# Mutating a nanobody against an Oscillibacter ACT domain

The target is an ACT domain-containing protein from Oscillibacter sp., possibly just one domain of it: MVQPFNNMRSGRIITFYSLLKDKPGVLSTVLSLFAASGANILTINQSIPTNGCAAVTISAETSDMTVALDEMVERIISEREIIKFEILAG

The starting binder is a 124-residue nanobody: QVQLVESVGGLVQPGDSLRLSCAASGPTFSSYVIAWFRQVPGKEREFVSHILGSGSARYADSVEGRFTISRDSAKRTVYLQMNTLAPEDTAAYYCAAIPLYRFHPGNPDYYESWGQGTLVTVSS

Structure prediction before any mutation:
């Protein structure tokens, strides 16, 4: 019998919360860093910008990433337009 | 969880340099972003600088070009090199740690660990 846990690597979906400056190109830069790291983006949910900032929640499959999760996160938060970036606890 | 100890600060003249260190102990040093904040009595703590595990750094506008943050992973120590000091840099300086996955560098309420603080005085 194949248990759901036999697919744990493909079930490594992580939800990221970010607060971004509302400025052209910021979101696309973040998404490009996900893609460059081999993270497979499943959902993107962006709020209507408030006070010049937008909240963006991204869910991604991470089991086949080409870089470590810490490295991807560090690349993203190195961008000056990122105000907040965190992994949401399930 | 991570424990932080700042070096002794000091009294210096305008234009002088001073280097602060923040020694970290405890588990998972590399999993934290280490930052410096400063506080003038009667005001809120102000972000100064942070450094990532990779060495990537960010600075408040008021110190950029004058201050440099660096880290030595072997010694588990972060340094703040403060050049061209001016009276407005007078403050208590604190190092602080926030988990990499809860990154919010400008908000002191998100930082889990704080040093005891060290006074830097720049007098004329």
């Amino acid at each position: 019998m194949v248990q759901p846990f036999n697919n744990m690597r493909s079930g490594r979906i992580i939800t990221f919360y970010s607060l971004l400056k509302d400025k052209p190109g910021v979101l696309s830069t973040v998404l490009s860093l996900f893609a460059a790291s081999g993270a497979n983006i499943l959902t993107i949910n962006q709020s209507i910008p408030t006070n010049g900032c937008a909240a963006v929640t991204i869910s991604a499959e991470t089991s086949d990433m080409t870089v470590a999760l810490d490295e991807m996160v560090e690349r993203i938060i190195s961008e000056r337009e990122i105000i907040k970036f965190e992994i949401l606890a399930g | 969880q991570v424990q932080l100890v700042e070096s002794v600060g000091g009294l210096v003249q305008p234009g002088d340099s001073l280097r602060l260190s923040c020694a970290a102990s405890g588990p998972t040093f590399s999993s934290y972003v280490i930052a410096w904040f400063r506080q003038v009595p009667g005001k809120e703590r102000e972000f100064v600088s942070h450094i990532l595990g990779s060495g990537s750094a960010r600075y408040a506008d008021s110190v950029e070009g004058r201050f440099t943050i660096s880290r030595d992973s072997a010694k588990r120590t972060v340094y703040l090199q403060m050049n061209t000091l001016a009276p407005e840099d007078t403050a208590a300086y604190y190092c602080a740690a926030i988990p990499l996955y809860r990154f919010h560098p400008g908000n002191p309420d998100y930082y889990e660990s704080w040093g005891q603080g060290t006074l830097v005085t720049v007098s004329s």

The site combines a helical face (Leu69, Asp70, Val73, Glu74, Ile77, Ser78), a loop (Glu79, Arg80, Ile82) and a strand (Ile83 to Ile87). The nanobody's CDR2 meets the helix and loop, while CDR3 reaches across the helix and hydrogen-bonds to the strand's backbone. Numbering is sequential along each chain, with no antibody scheme. Mutated residues are always the binder's, and their contact partners the target's.

All structures and outcomes here are model predictions, unverified by experiment. Each candidate is made from, and compared with, the best design so far, called the parent.

## p.Ser56Ile, p.Tyr101Trp and p.Tyr110Asn

Ser56 hydrogen-bonds to Ser78, and Tyr110 to Lys84. Tyr101 lies against Leu69, Asp70, Val73 and Ile87, hydrogen-bonding to Asp70 and the Ile87 backbone.

Introduced together, these mutations are a large predicted setback, and the model cannot place the binder reliably. Tryptophan may crowd the tyrosine's niche, but the other changes could equally disrupt hydrogen bonds.

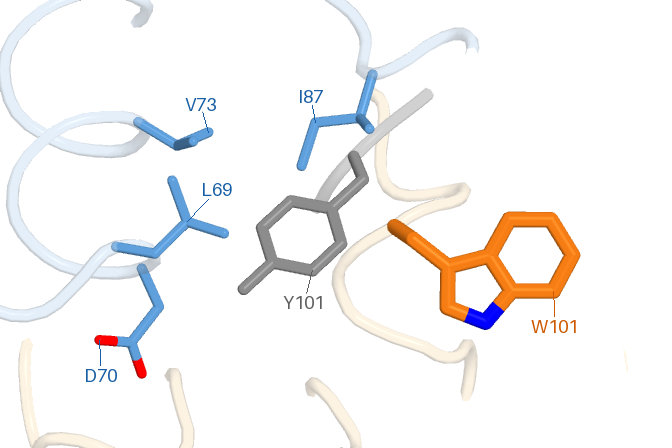
p.Tyr101Trp beside target Leu69, Asp70, Val73 and Ile87, with the old side chain gray, the new one orange and target residues blue. Throughout, dashed lines are the polar contacts of just the one model drawn; the description keeps to bonds found in a majority of the models.

## p.Phe103Met and p.Pro105Asp

Phe103 rests on Ile77 and Phe85 and pairs with the Phe85 backbone. Pro105 only grazes Ile83.

This candidate is predicted to bind more weakly than the parent. Met103 keeps Ile77 and the backbone bond but loses packing against Phe85. Asp105 gains packing and a backbone bond with Ile83, which may not make up for the missing ring.

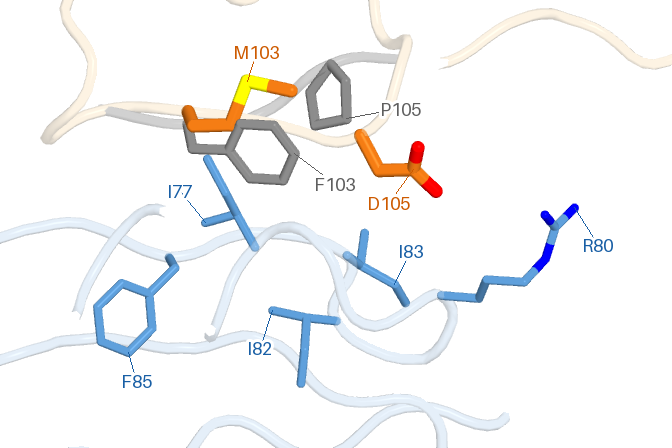
p.Phe103Met and p.Pro105Asp near target Ile77, Ile83 and Phe85.

## p.Leu52Ile and p.Arg58Gly

Leu52 sits against Glu74 and Ile77, while Arg58 hydrogen-bonds to the Ile82 backbone.

Applied to the parent, the pair strongly disfavors predicted binding, leaving the pose uncertain. Glycine has no side chain to reach the target's loop, and isoleucine's branching may fit poorly.

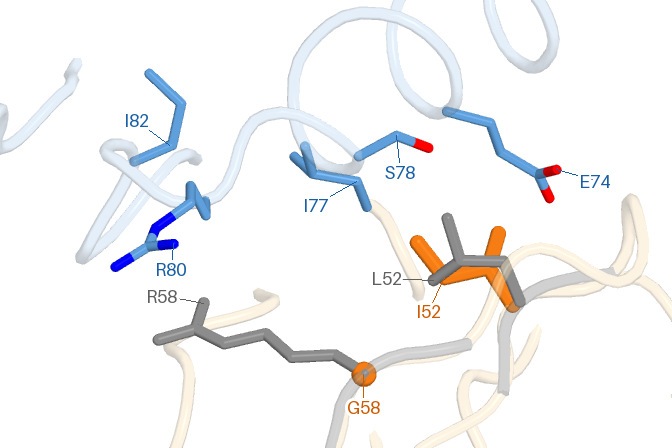
p.Leu52Ile and p.Arg58Gly, laid onto the parent's pose, near target Glu74, Ile77 and Ile82.

## p.Leu100Pro and p.Tyr101Phe

Leu100 covers Asp70, Val73 and Glu74, and Tyr101 bridges helix and strand.

The mutations are a major predicted setback, with no dependable pose. Proline may distort the backbone that positions residue 101, so the missing hydroxyl cannot be singled out.

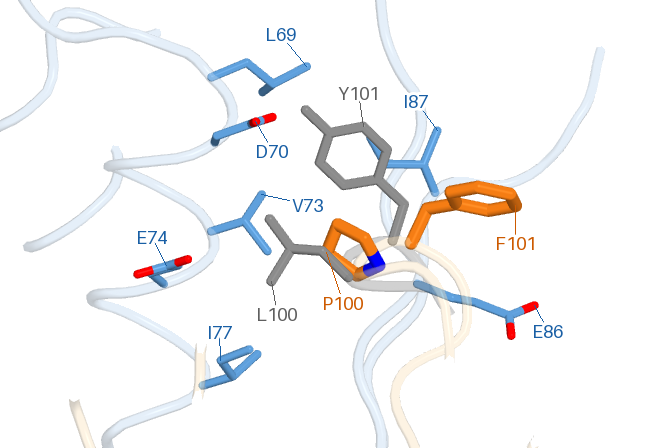
p.Leu100Pro and p.Tyr101Phe, laid onto the parent's pose, near target Asp70, Val73, Glu74 and Ile87.

## p.Gly53Ser and p.Arg58Gln

Gly53 hydrogen-bonds to Glu74 through its backbone, and Arg58 reaches the Ile82 backbone.

This candidate is predicted to bind far more strongly and becomes the parent. Ser53 adds a side-chain hydrogen bond to Glu74. Gln58 bonds to the Ser78 backbone and leans on Arg80, while binder His104 gains a bond to the Ile83 backbone. A hydroxyl suits a carboxylate, and removing a positive charge near Arg80 may also help, though the contributions are not separable.

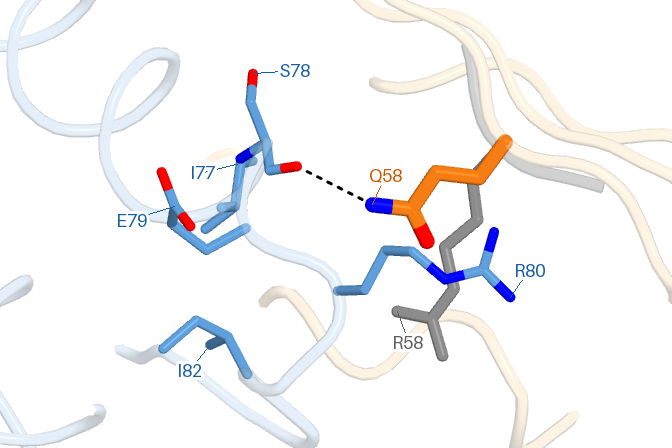
p.Arg58Gln near target Ser78, Arg80 and Ile82.

## p.Val33Met, p.Ser53His and p.Ser54Tyr

Val33 brushes Ile77. Both serines hold Glu74 through backbone and side chain.

These mutations sharply disfavor predicted binding, and no clear pose emerges. Bulky rings probably cannot reproduce the serines' close approach to Glu74.

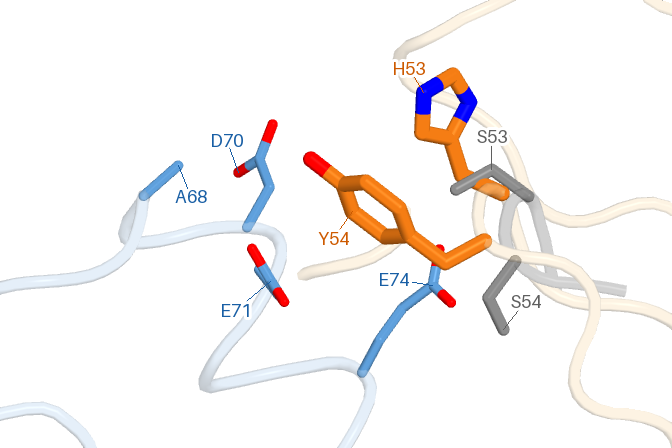
p.Ser53His and p.Ser54Tyr near target Asp70, Glu71 and Glu74.

## p.Ser53Thr and p.His104Arg

Ser53 bonds to Glu74. His104 bonds to the Ile83 backbone and lies along Lys84.

The pair is a large predicted setback, and the binder's placement is unreliable. Threonine keeps a hydroxyl, whereas arginine brings positive charge next to Lys84, making it the likelier cause.

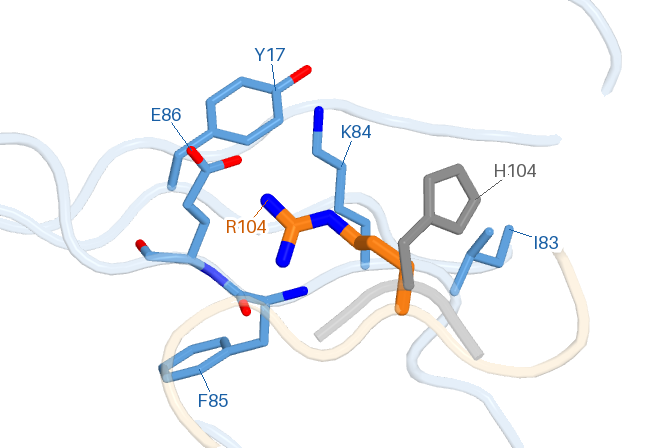
p.His104Arg, laid onto the parent's pose, near target Ile83 and Lys84.

## p.Leu52Lys and p.Tyr101Leu

Leu52 contacts Glu74 and Ile77, and Tyr101 spans Leu69, Asp70, Val73 and Ile87.

Predicted binding is much weaker than the parent's, without a settled pose. Lysine could attract Glu74 but may suit hydrophobic Ile77 poorly, and leucine lacks tyrosine's reach.

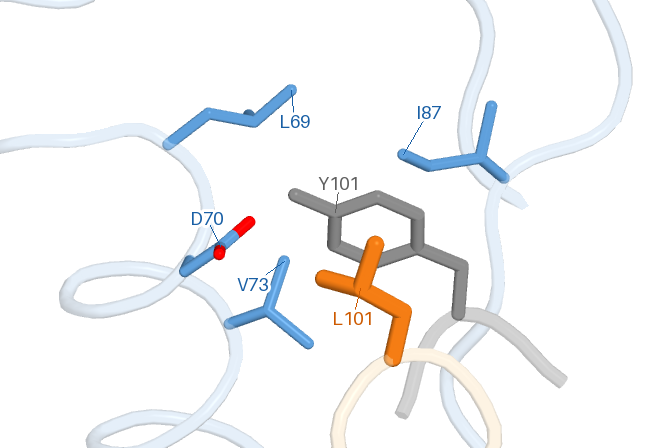
p.Tyr101Leu near target Leu69, Asp70, Val73 and Ile87.

## p.Leu52Thr, p.Leu100Ile and p.His104Phe

The leucines both touch Glu74, with Leu52 also on Ile77 and Leu100 on Asp70 and Val73. His104 meets Ile83 and Lys84.

Together the mutations favor predicted binding, and all are carried forward. Thr52 hydrogen-bonds to Glu74 while retaining Ile77, Ile100 extends its packing to Ile77, and Phe104 lies against Ile83 and Lys84. This added coverage seems to outweigh the lost backbone-mediated bonds at binder positions 54, 58 and 104, and Tyr101's lost packing on Asp70.

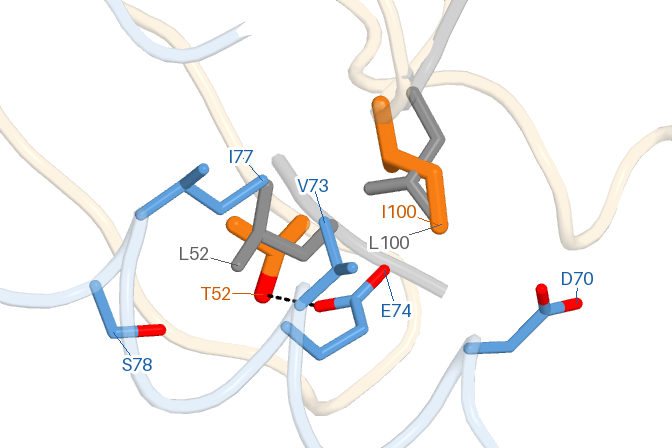
p.Leu52Thr and p.Leu100Ile near target Val73, Glu74 and Ile77.

## p.Ser31Leu and p.Asp109Gly

Ser31, in CDR1, skims Asp70. Asp109 has no lasting target contact.

The pair is a neutral change for predicted binding, so the parent stays. Leu31 also just skims Asp70 and Gly109 makes no stable contact, consistent with both being peripheral here.

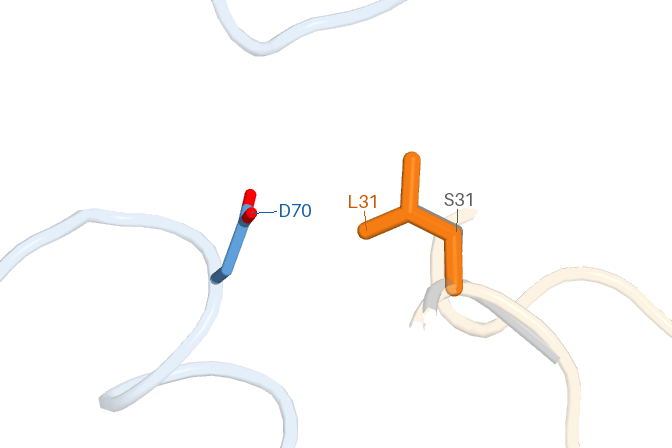
p.Ser31Leu near target Asp70.

## p.Thr52Leu and p.Ser53Asp

Both original residues hydrogen-bond to Glu74, and Thr52 also touches Ile77.

This candidate is predicted to bind about as strongly as the parent and is not kept. Asp53 puts a negative charge near Glu74, and binder Ser54 swaps its side-chain bond for a backbone one. Leu52's packing on Glu74, Ile77 and Ser78, with Tyr101's renewed packing on Asp70, may offset the repulsion.

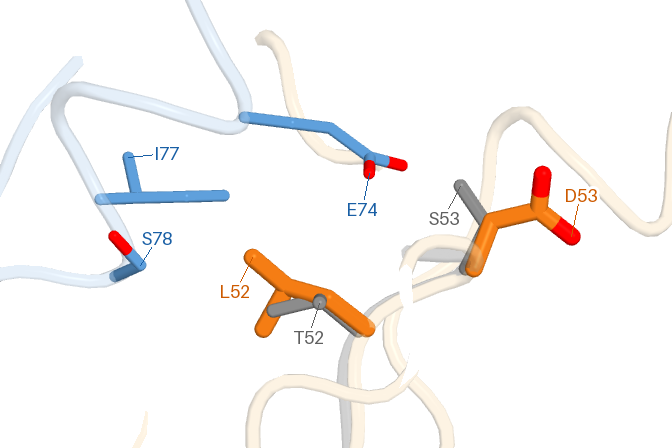
p.Thr52Leu and p.Ser53Asp near target Glu74, Ile77 and Ser78.

## p.Phe103Leu and p.Phe104Asn

Phe103 contacts Ile77 and the Phe85 backbone, while Phe104 covers Ile83 and Lys84.

The mutations strongly disfavor predicted binding, and the pose is unresolved. Removing both rings probably takes away packing that steadies CDR3 along the strand.

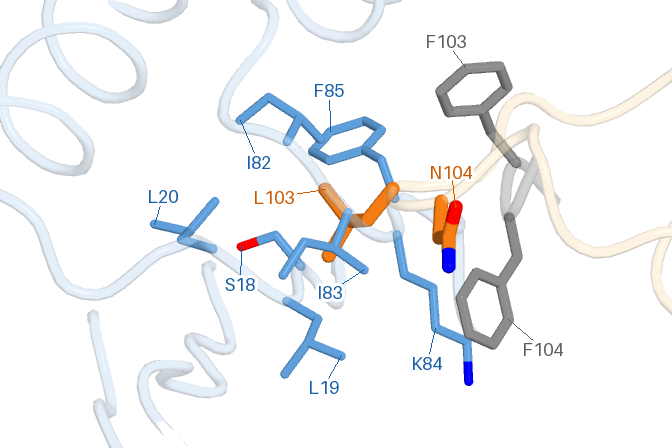
p.Phe103Leu and p.Phe104Asn, laid onto the parent's pose, near target Ile83, Lys84 and Phe85.

## p.Ile100Val and p.Phe103Val

Ile100 spans the helical face, sharing Ile77 with Phe103.

This is a large predicted setback, with no trustworthy placement. The valines are hydrophobic but shorter, and may leave a gap over Val73 and Ile77.

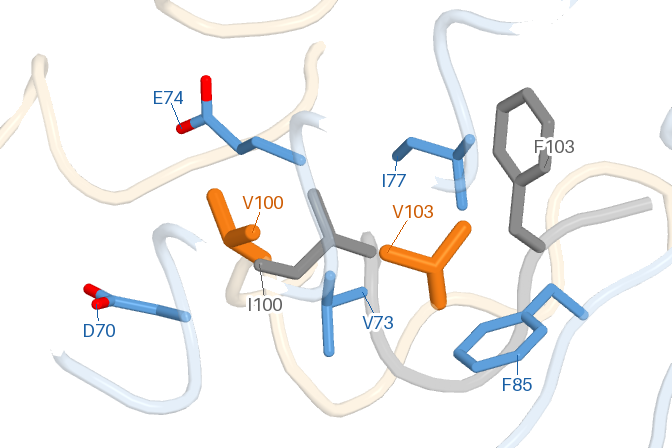
p.Ile100Val and p.Phe103Val near target Val73, Ile77 and Phe85.

## p.Ser53Val and p.Phe104Ser

Ser53 bonds to Glu74, and Phe104 rests on Ile83 and Lys84.

The candidate is predicted to bind more weakly. Val53 keeps the backbone bond but offers Glu74 packing instead of a hydroxyl, and Ser104 loses Ile83. Either loss could matter, despite binder Ser54 regaining its backbone bond and Phe103 its packing on Phe85.

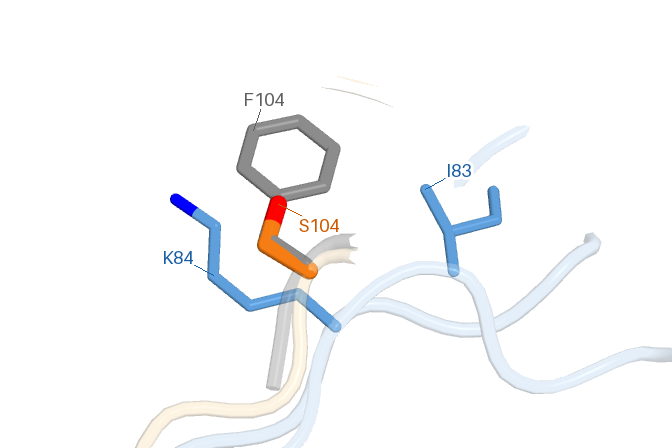
p.Phe104Ser near target Ile83 and Lys84.

## p.Ser31Leu, p.Ser53Asn and p.Gly106Asp

Ser31 grazes Asp70, Ser53 holds Glu74, and Gly106 makes no persistent contact.

These mutations heavily disfavor predicted binding and leave the pose in doubt. The contacts do not explain this. Since Leu31 and the similarly sized Asp53 appear in neutral candidates, CDR3 may depend on glycine's flexibility at 106.

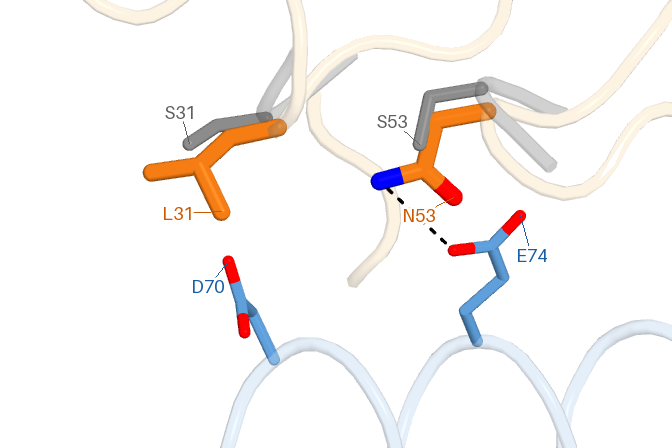
p.Ser31Leu and p.Ser53Asn near target Asp70 and Glu74.

## p.Thr52Ser, p.Arg102Gly and p.Pro105Ser

Thr52 engages Glu74 and Ile77, Arg102 lies against Glu86, and Pro105 brushes Ile83.

The combination is a severe predicted setback, without a credible pose. Glycine removes a positive partner for Glu86 and, together with the loss of proline, may loosen CDR3. Serine also lacks threonine's methyl group for packing.

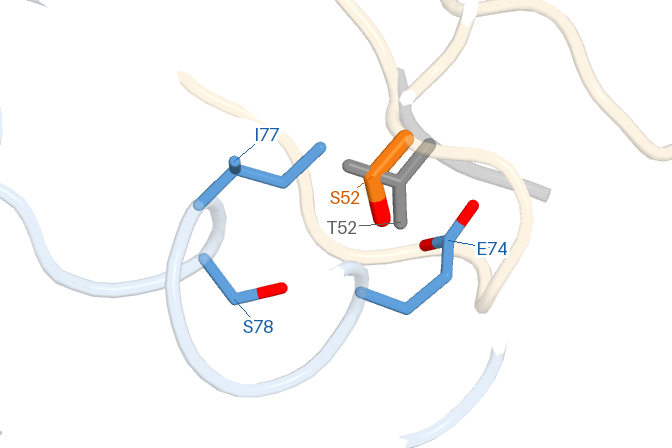
p.Thr52Ser, laid onto the parent's pose, near target Glu74, Ile77 and Ser78.

## p.Ile100Arg and p.Tyr101Leu

Ile100 covers the helix. Tyr101 touches Leu69, Val73 and Ile87 and bonds to Asp70 and the Ile87 backbone.

Predicted binding is far weaker, and the model finds no firm placement. Despite the nearby acids, arginine may be a poor cover for Val73 and Ile77, and leucine again replaces the bridging ring.

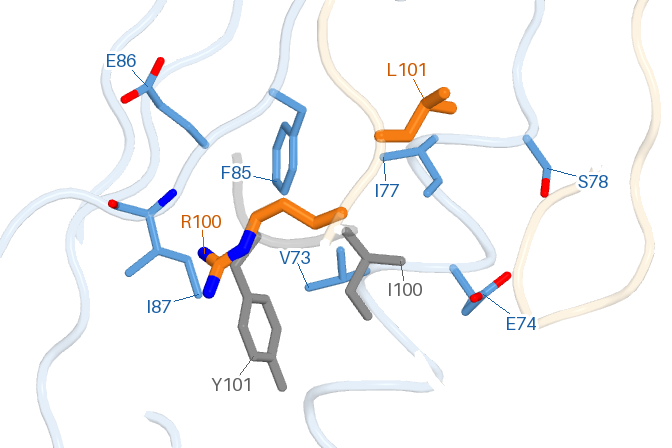
p.Ile100Arg and p.Tyr101Leu, laid onto the parent's pose, near target Val73, Glu74, Ile77 and Ile87.

## p.Ser31Leu and p.Pro99Ser

Ser31 lightly touches Asp70, while Pro99 has no sustained target contact.

The pair favors predicted binding and gives the new parent. Leu31 now packs against Asp70, and binder Tyr101 trades its hydrogen bond to Asp70 for packing. Ser99 still makes no stable contact. Because Leu31 brings no gain alongside p.Asp109Gly, removing the proline may help indirectly by letting CDR3 adjust.

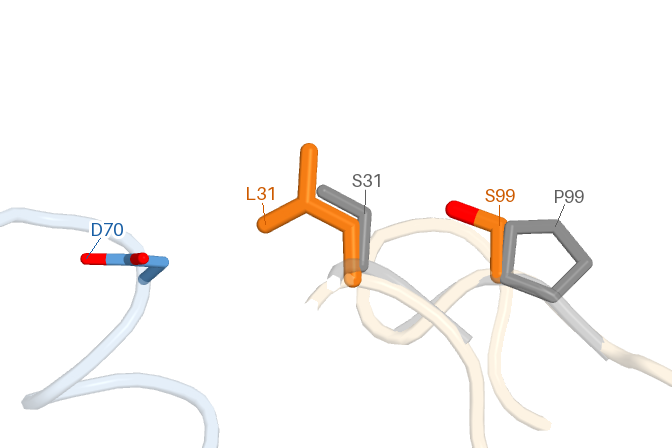
p.Ser31Leu and p.Pro99Ser, with target Asp70.

## p.Ser53Thr and p.Ser56Val

In this parent, Ser53 bonds to Glu74 only through its backbone, and Ser56 rests against Ser78.

The mutations are neutral for predicted binding and are not kept. Thr53 adds a side-chain bond to Glu74 and Val56 retains Ser78. Binder Ser54 gains contact with Glu74, but Thr52 loses Ile77, so the changes may cancel. Tolerance of Thr53 here strengthens the suspicion against Arg104 in the earlier pair.

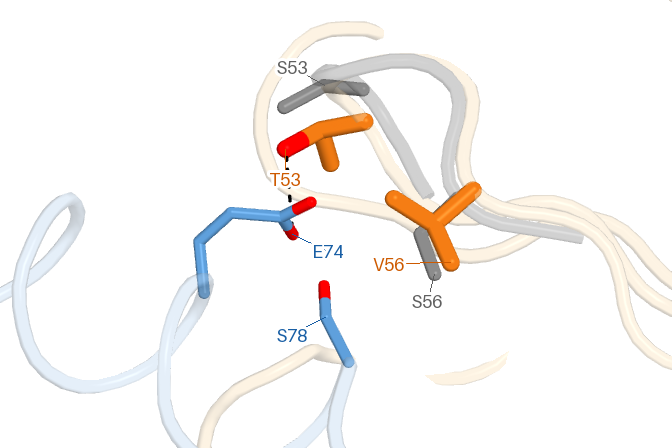
p.Ser53Thr and p.Ser56Val near target Glu74 and Ser78.

## The best design and what the target wants

The best design carries p.Ser31Leu, p.Leu52Thr, p.Gly53Ser, p.Arg58Gln, p.Pro99Ser, p.Leu100Ile and p.His104Phe. It has a confidently modelled interface and is predicted to bind far more strongly than the start: QVQLVESVGGLVQPGDSLRLSCAASGPTFSLYVIAWFRQVPGKEREFVSHITSSGSAQYADSVEGRFTISRDSAKRTVYLQMNTLAPEDTAAYYCAAISIYRFFPGNPDYYESWGQGTLVTVSS

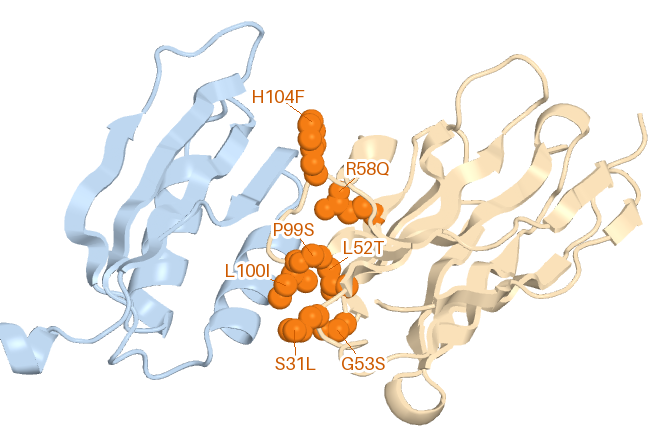
The final complex, with the target pale blue, the binder pale orange and side chains that differ from the start as orange spheres.

The predictions favor a hydrophobic and aromatic CDR3 across the target's helix and strand. Ile100 covers Val73 and Ile77, Tyr101 bridges Leu69 and Ile87, Phe103 meets Ile77, and Phe104 covers Ile83 and Lys84. Positions 101 and 103 also pair with the strand's backbone. Alongside them, binder Arg102 forms a salt bridge with Glu86, and Tyr110 hydrogen-bonds to Lys84.

In CDR2, the predictions favor small hydroxyl-bearing residues at 52 to 54 around Glu74, with some latitude at 52 and 53, and neutral Gln58 beside Arg80. At the edge, leucine at 31 is favored in combination with serine at 99.

The changes to avoid are replacing Tyr101 or Phe103, shrinking the side chains at 100 or 104, putting arginine at either of those positions, and crowding Glu74 with rings. Because every candidate combines mutations, these preferences remain inferences about the individual positions.